The target is protein FAM136A.

Target sequence: MAELQQLRVQEAVESMVKSLERENIRKMQGLMFRCSASCCEDSQASMKQVHQCIERCHVPLAQAQALVTSELEKFQDRLARCTMHCNDKAKDSIDAGSKELQVKQQLDSCVTKCVDDHMHLIPTMTKKMKEALLSIGK

Starting minibinder sequence: SRRRFRRLRREARRLRRELRRVGNSDGILFIRLAARVDTVIEIMLLEAIANGSDDFERQYREVKREARRVIRLFSQ

Here is the predicted structure of the unmutated complex.
Amino acid sequence: MAELQQLRVQEAVESMVKSLERENIRKMQGLMFRCSASCCEDSQASMKQVHQCIERCHVPLAQAQALVTSELEKFQDRLARCTMHCNDKAKDSIDAGSKELQVKQQLDSCVTKCVDDHMHLIPTMTKKMKEALLSIGK
Amino acid sequence: SRRRFRRLRREARRLRRELRRVGNSDGILFIRLAARVDTVIEIMLLEAIANGSDDFERQYREVKREARRVIRLFSQ
Repeated sequence: MAELQQLRVQEAVESMVKSLERENIRKMQGLMFRCSASCCEDSQASMKQVHQCIERCHVPLAQAQALVTSELEKFQDRLARCTMHCNDKAKDSIDAGSKELQVKQQLDSCVTKCVDDHMHLIPTMTKKMKEALLSIGK
Repeated sequence: SRRRFRRLRREARRLRRELRRVGNSDGILFIRLAARVDTVIEIMLLEAIANGSDDFERQYREVKREARRVIRLFSQ
């Protein structure tokens, strides 16, 4: 059961990433390539100057990459803490003498609730990231 | 099970190698790969919980730490 719920989360996160890419990141990557091409047009620039020019062109996309991967890490850490808490409760129940089958069913239900709750956060997380991505490059 | 956990660990290691190869050269692909790594890490956690073994929990933490280090290296 927990594996099916995790596949639901994976699909939702993948959909979110595709949306961010279509709406924001692809445009930024295109701007980076055009900026980089312009760096190569200056026949008076040294090789070092051209490389530094290109490096500056990559800054906005690197910032977007850092922003998205940081938010994904925070989301995963929250979900992981939730599932670890479920495990701790299951261990406590076994130590208190509860039947193992009953505890396993409670653990599965607890993990499912963790996934459901965190699925509800994805729309808010997506909105936050899109707003932050729009401010990059200003 | 040990076999399922080993398969997940191998998958995480493969994804880390892909992340290193991509690095900063394709931000779209890098972000997609990072999301897939987090998925595998969460499934490894669930498998470690199901097995109840301290060894699986330790290996989960090691893989998570290494994967996050690669992601942060190329995400600034």

All structures and binding effects here are computed rather than measured, and could be mistaken.

## Design 1: Y60E/I71Y

Y60E/I71Y is evaluated for its effect on binding, and the predicted call is favorable. In the binder's third helix, I71 rests on target T69, whereas Y71 lies against target E73 and Q76 and hydrogen bonds to Q76. Binder Y60 only grazes target A80, while E60 meets target M84. The new contacts apparently outweigh the salt bridges lost between binder K64 and R68 and target D77, though neither change can be credited alone. This becomes the working design.

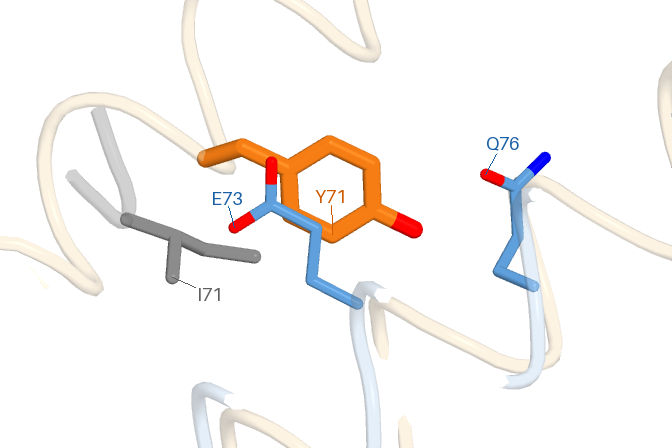
I71Y beside target E73 and Q76, with the old side chain gray, the new one orange and target residues blue. Only one of the repeated predictions is pictured each time, with dashes for its possible hydrogen bonds; the text counts only contacts that most of the models share.

## Design 2: I43M/L46H

I43M/L46H is predicted to render the binder far less potent than the working design. In its second helix, I43 and L46 both lean on target Q6, and L46 also on target T83. A polar, rigid histidine may fit poorly in leucine's place, but the variant cannot be placed reliably on the target, so this is conjecture. Neither change is kept.

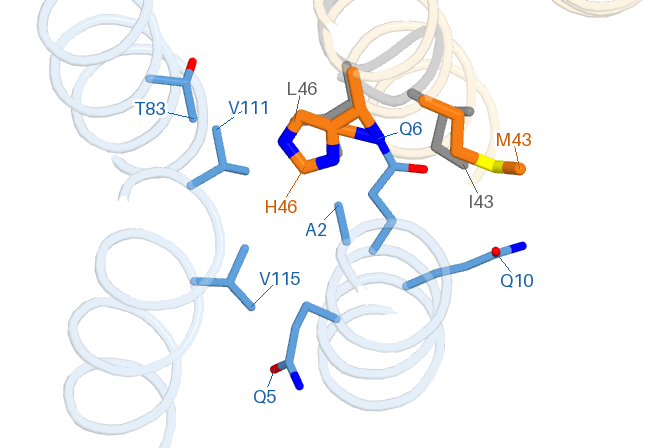
I43M and L46H near target Q6, Q10, T83 and V111.

## Design 3: I43F/E60D

Predicted affinity after I43F/E60D stands about level with that of the working design. Binder F43 keeps target Q6 and adds Q10, while the shorter D60 lets go of target M84. Some neighboring contacts also fade, so gains and losses may cancel. The working design stays as it is.

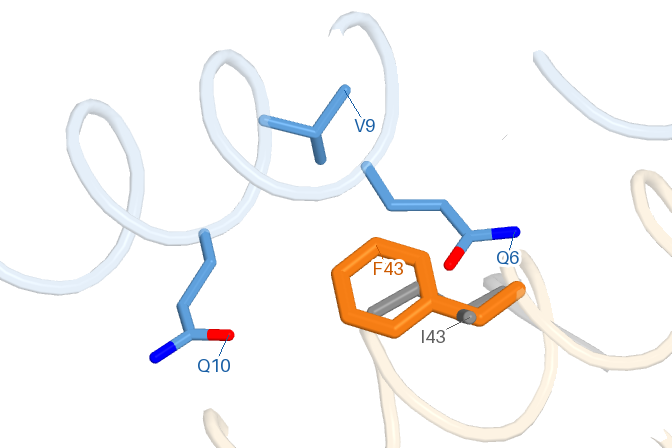
I43F with target Q6, V9 and Q10.

## Design 4: I28G/E42R

I28G/E42R, within the binder's second helix, strongly disfavors binding in the prediction. I28 nestles against target E21, R26 and Q29, and glycine holds none of them. E42 lies on target L79, but the binder shifts and R42 ends up merely brushing target L61 and Q65. Lost packing, reversed charge or both could be responsible, and the pair is dropped.

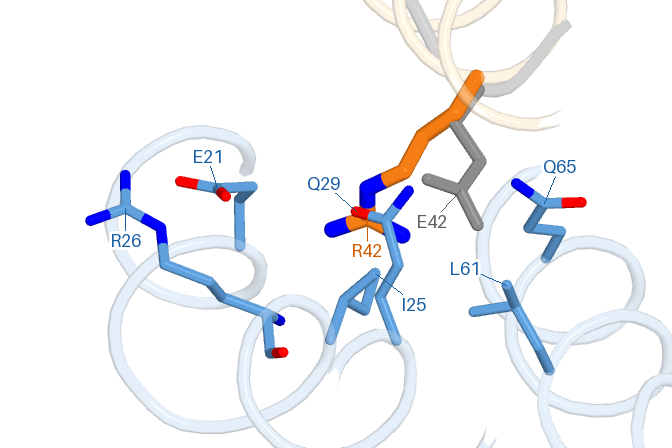
E42R, with target E21, R26, Q29, L61 and Q65 drawn.

## Design 5: I28L/I49E

Against the target, the I28L/I49E variant is predicted to perform far worse than the working design. No trustworthy complex emerges, so only the old contacts offer clues. Binder I49 sits among target T83, N87 and L107, where partly burying a charge would probably be costly. At binder position 28, leucine preserves hydrophobicity but branches differently, which might also matter. Both changes are discarded.

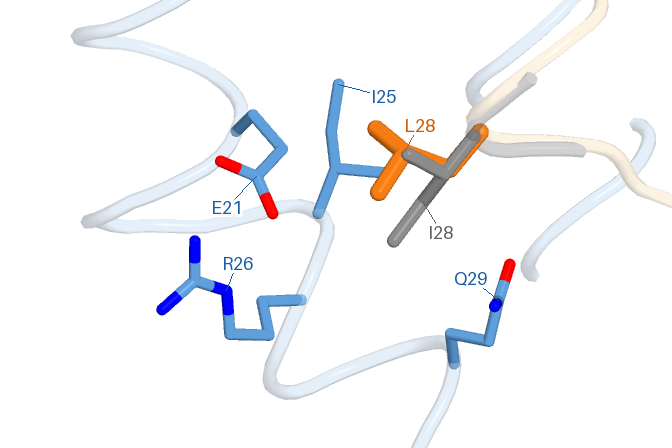
I28L beside target E21, I25, R26 and Q29.

## Design 6: A35F/D38T

For A35F/D38T, the computed call on binding is strongly unfavorable. Midway along the binder's second helix, A35 touches target V17 and L72, and D38 touches target L72 and Q76. Where an alanine already reaches the target, there is usually little spare room, so phenylalanine may crowd the interface. The variant's placement is too uncertain to confirm this, and it is set aside.

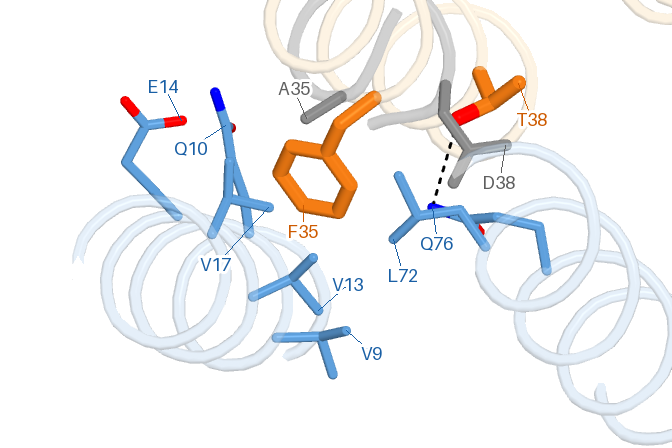
A35F and D38T with target V13, V17, L72 and Q76.

## Design 7: I28T/F30I

I28T/F30I is expected to leave the binder much less potent. Threonine puts a smaller, more polar group where I28 meets target E21, R26 and Q29. Isoleucine removes the ring that F30 lays across target Q65 and T69. Together they may loosen the start of the second helix, although no dependable arrangement of the complex is found. Neither goes forward.

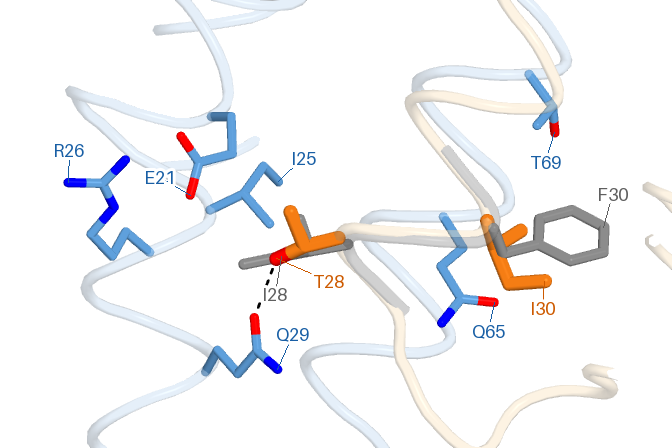
I28T and F30I near target E21, R26, Q29, Q65 and T69.

## Design 8: E42Q/L46Q

Modelled affinity after E42Q/L46Q is roughly level with that of the working design. Binder Q42 retains the contact with target L79 and hydrogen bonds to target Q76, suggesting that a negative charge is dispensable here. Binder position 46 trades target Q6 and T83 for V111, so it can accommodate at least one polar side chain. With no clear gain, the pair is not adopted.

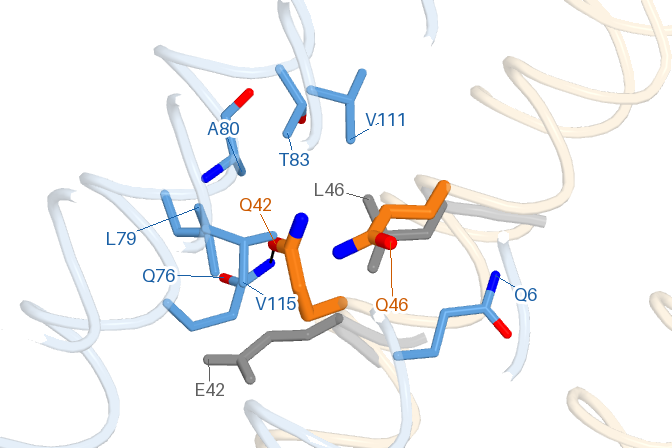
E42Q and L46Q with target Q6, Q76, L79, T83 and V111.

## Design 9: D26E/A50P

D26E/A50P, at the margins of the binding region, is predicted to disfavor binding heavily. The binder's loop residue D26 only skims target Q29, and A50 only skims target A2. These faint contacts do not explain the result, and the variant has no reliable placement. Proline lacks the backbone hydrogen that a helix needs, so it may distort the second helix. Both changes are dropped.

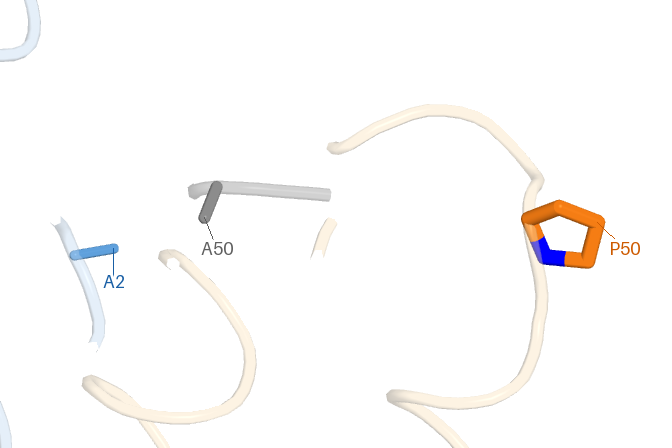
A50P next to target A2.

## Design 10: D38R/E42R

The D38R/E42R variant performs far worse than the working design in the prediction. Binder R38 gives up target L72 but forms a salt bridge with target D77, while R42 keeps target L79 and hydrogen bonds to target Q76. These look attractive locally, yet the binder shifts, and its I28 loses both target R26 and a backbone hydrogen bond to target Q29. Accommodating the long arginines may cost more than they return, and they are not kept.

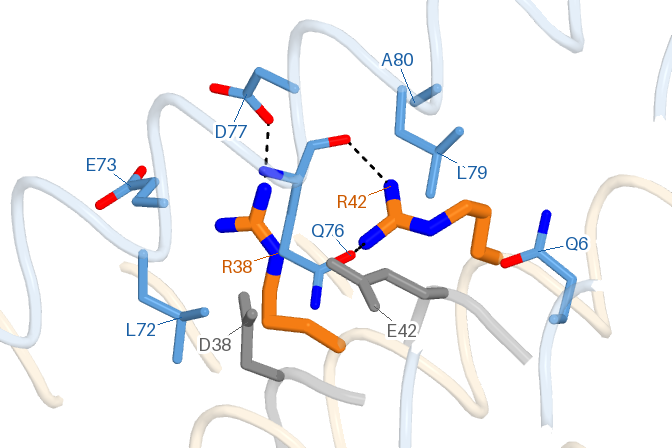
D38R and E42R among target L72, Q76, D77, L79 and A80.

## Design 11: D38V/I43G

D38V/I43G is assessed for its effect on binding, and the computed call is favorable. Binder V38 touches target L72 and Q76 just as aspartate does, plausibly without the cost of stripping water from a charge. G43 all but releases target Q6. Elsewhere, binder I31 gains target V17, and binder R36 gains target Q10 and a salt bridge to E14. The helix may seat more comfortably, though the two contributions cannot be separated. Both changes enter the working design.

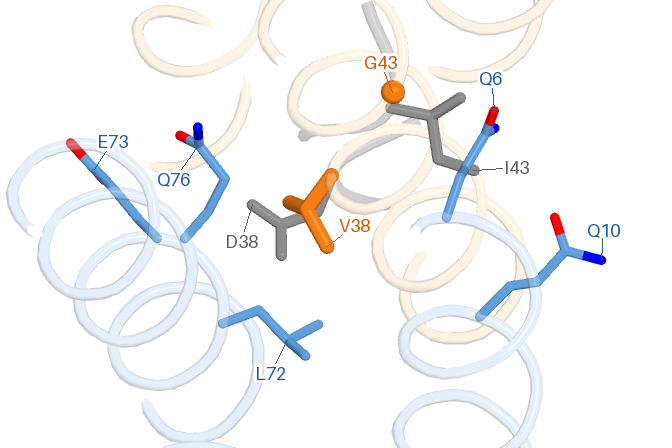
D38V and I43G with target Q6, Q10, L72 and Q76.

## Design 12: F30H/A35F

F30H/A35F renders the binder less potent, according to the prediction. H30 hydrogen bonds to target Q65 but loses F30's contact with target T69. Where A35 touches only target V17, F35 spreads over a hydrophobic patch that includes target V13, M16, L20 and L72. However, binder R36 loses its salt bridge and binder V38 loses target L72, so the ring may gain its contacts at its neighbors' expense. The working design is unchanged.

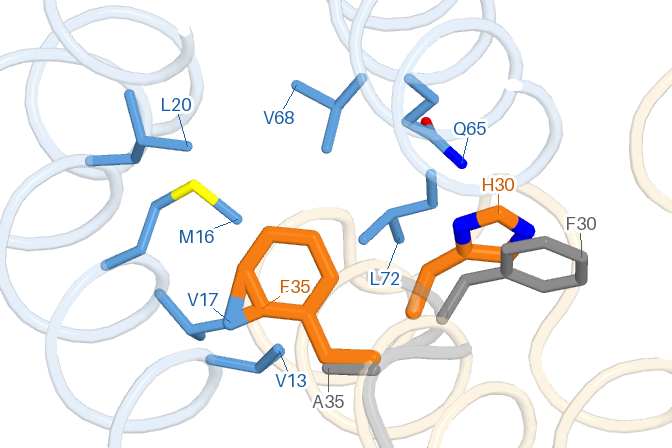
F30H and A35F near target V13, M16, V17, L20, Q65 and L72.

## Design 13: R4N/L45N

Expected affinity after R4N/L45N stands about even with that of the working design. In the binder's first helix, R4 forms a salt bridge with target E3 and a hydrogen bond with target Q6, whereas N4 scarcely reaches E3. Binder position 45 exchanges packing against target A80 and M84 for a hydrogen bond to T83. Both original side chains seem replaceable, but they stay.

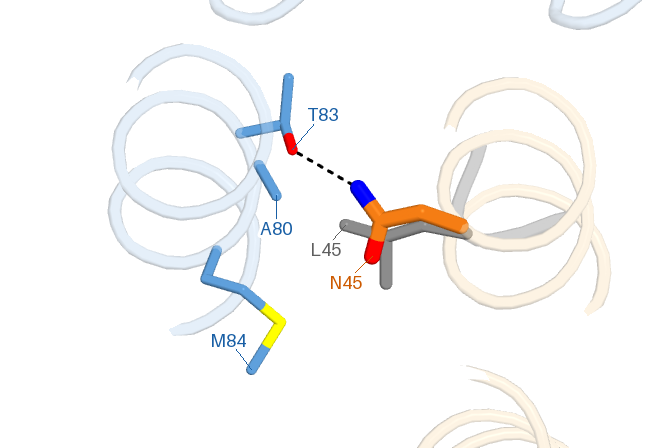
L45N beside target A80, T83 and M84.

## Design 14: F30L/E42D

F30L/E42D, within the binding region, has an essentially neutral influence on predicted binding. Binder L30 holds target Q65 but not T69. The shorter D42 stays on target L79 without E42's hydrogen bonds to target Q76 and T83. New packing of binder I41 and Y71 against target Q76 may compensate, a reminder that a visible hydrogen bond need not be essential. Neither change is carried forward.

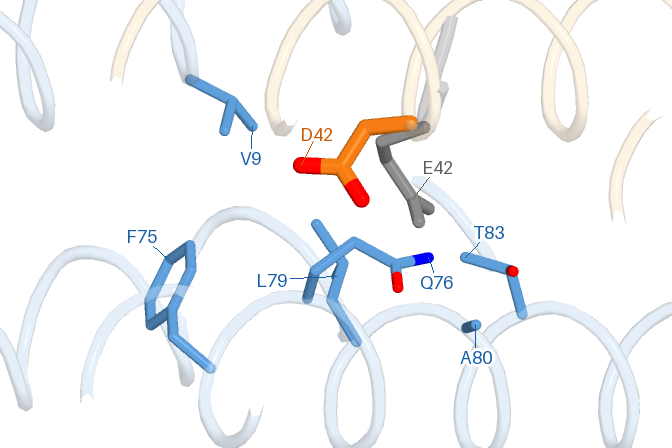
E42D with target Q76, L79 and T83.

## Design 15: I28V/I41L

Against the target, the I28V/I41L variant is modelled to perform on par with the working design. Binder V28 loses target R26 but keeps E21 and Q29, adding a backbone hydrogen bond to Q29. Like isoleucine, valine is nonpolar and branches next to the backbone, a combination that glycine, leucine and threonine lack and that may suit this site. Binder position 41 hardly reaches target Q76 either way. Both isoleucines remain.

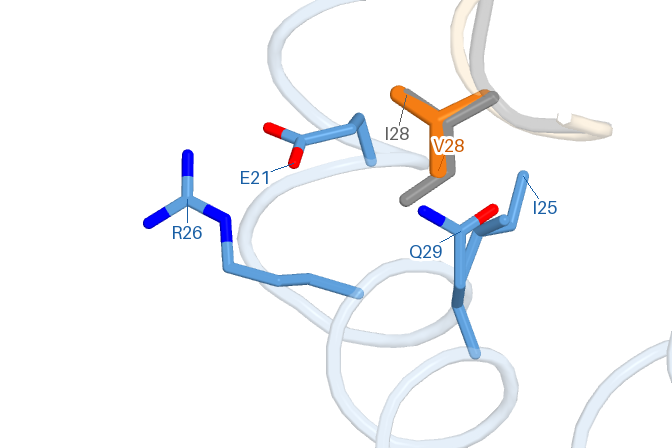
I28V beside target E21, I25, R26 and Q29.

## Design 16: R4G/F74D

When R4G/F74D is evaluated for binding, the predicted call is unfavorable. Binder R4 engages target E3 and Q6, and F74, in the third helix, covers target T69 and E73. Neither replacement keeps a lasting contact. Since R4's bonds appear expendable in design 13, suspicion falls on F74D, which removes a ring and puts an acid near target E73. Glycine might also weaken the first helix. The pair is rejected.

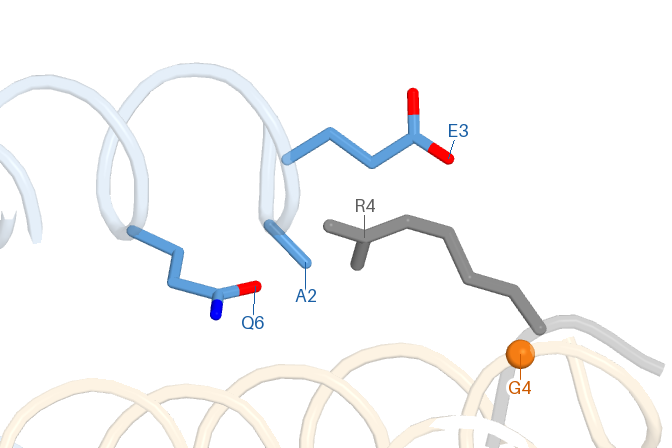
R4G near target A2, E3 and Q6.

## Design 17: R4N/E60Y

R4N/E60Y is predicted to make the binder neither appreciably more nor less potent. N4 again gives up the bonds to target E3 and Q6, and Y60 lies against target M84 as E60 does. Restoring this tyrosine at little apparent cost hints that I71Y matters more in design 1, although other changes cloud the comparison. The working design keeps R4 and E60.

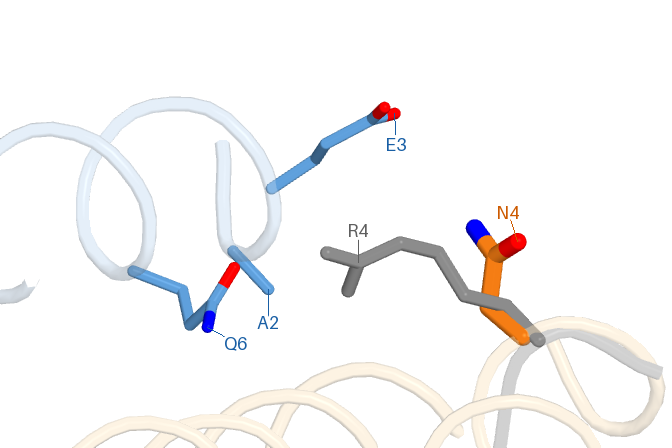
R4N with target A2, E3 and Q6.

## Design 18: A35I/E42K

Computed affinity after A35I/E42K stands far below that of the working design. Binder I35 adds target V13 and E14 to alanine's contact with V17, while binder R36 loses its salt bridge to target E14. K42 lies along target Q76 and L79 without glutamate's hydrogen bonds. Design 14 tolerates losing those bonds, so bulk at 35 or positive charge at 42 is the likelier cause. Neither change is kept.

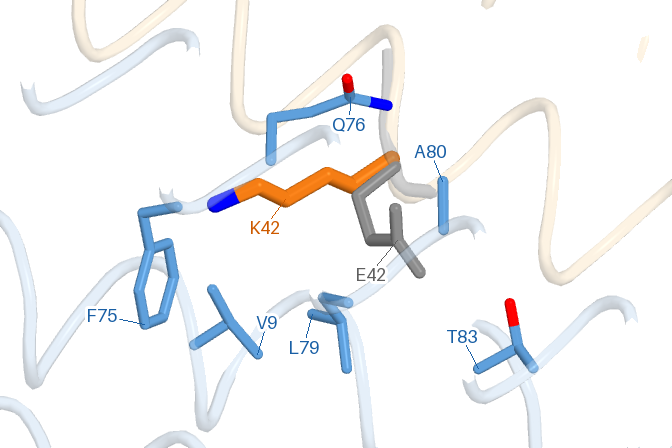
E42K near target Q76, L79 and T83.

## What the predictions favor

The best design overall is design 11, which carries D38V/I43G/Y60E/I71Y and is predicted to bind far better than the start.

Final sequence: SRRRFRRLRREARRLRRELRRVGNSDGILFIRLAARVVTVIEGMLLEAIANGSDDFERQEREVKREARRVYRLFSQ

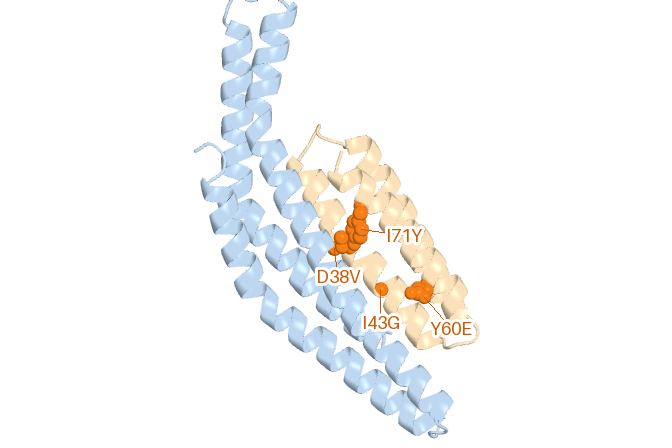
The whole final complex, with the target pale blue, the binder pale orange and side chains that differ from the start as orange spheres.

The predictions favor a largely nonpolar face on the binder's second helix, laid along the helices of FAM136A. Because the changes come in pairs, preferences at single positions are inferences.

At one end, binder position 28 suits isoleucine or valine and position 30 phenylalanine or leucine, with I31 packing alongside. In the middle, the favored residues are a small alanine at 35, valine at 38 against target L72, and glutamate, glutamine or aspartate at 42 against target L79. Binder R36 adds a salt bridge to target E14. At the far end, hydrophobic I49 meets target L107. The third helix contributes aromatic side chains, with Y71 bonding to target Q76 and F74 covering target T69 and E73. Binder positions 4, 41, 43, 45, 46 and 60 each accept some variation.

The changes to avoid are those that accompany weaker predicted binding. The recurring ones are bulk at binder position 35, positive charge at 42, and glycine, leucine or threonine at 28. Evidence is thinner against acids at 49 or 74, histidine at 46, and proline within the second helix. Throughout, extra contacts at one position seem to offer little when they unseat the rest of the interface.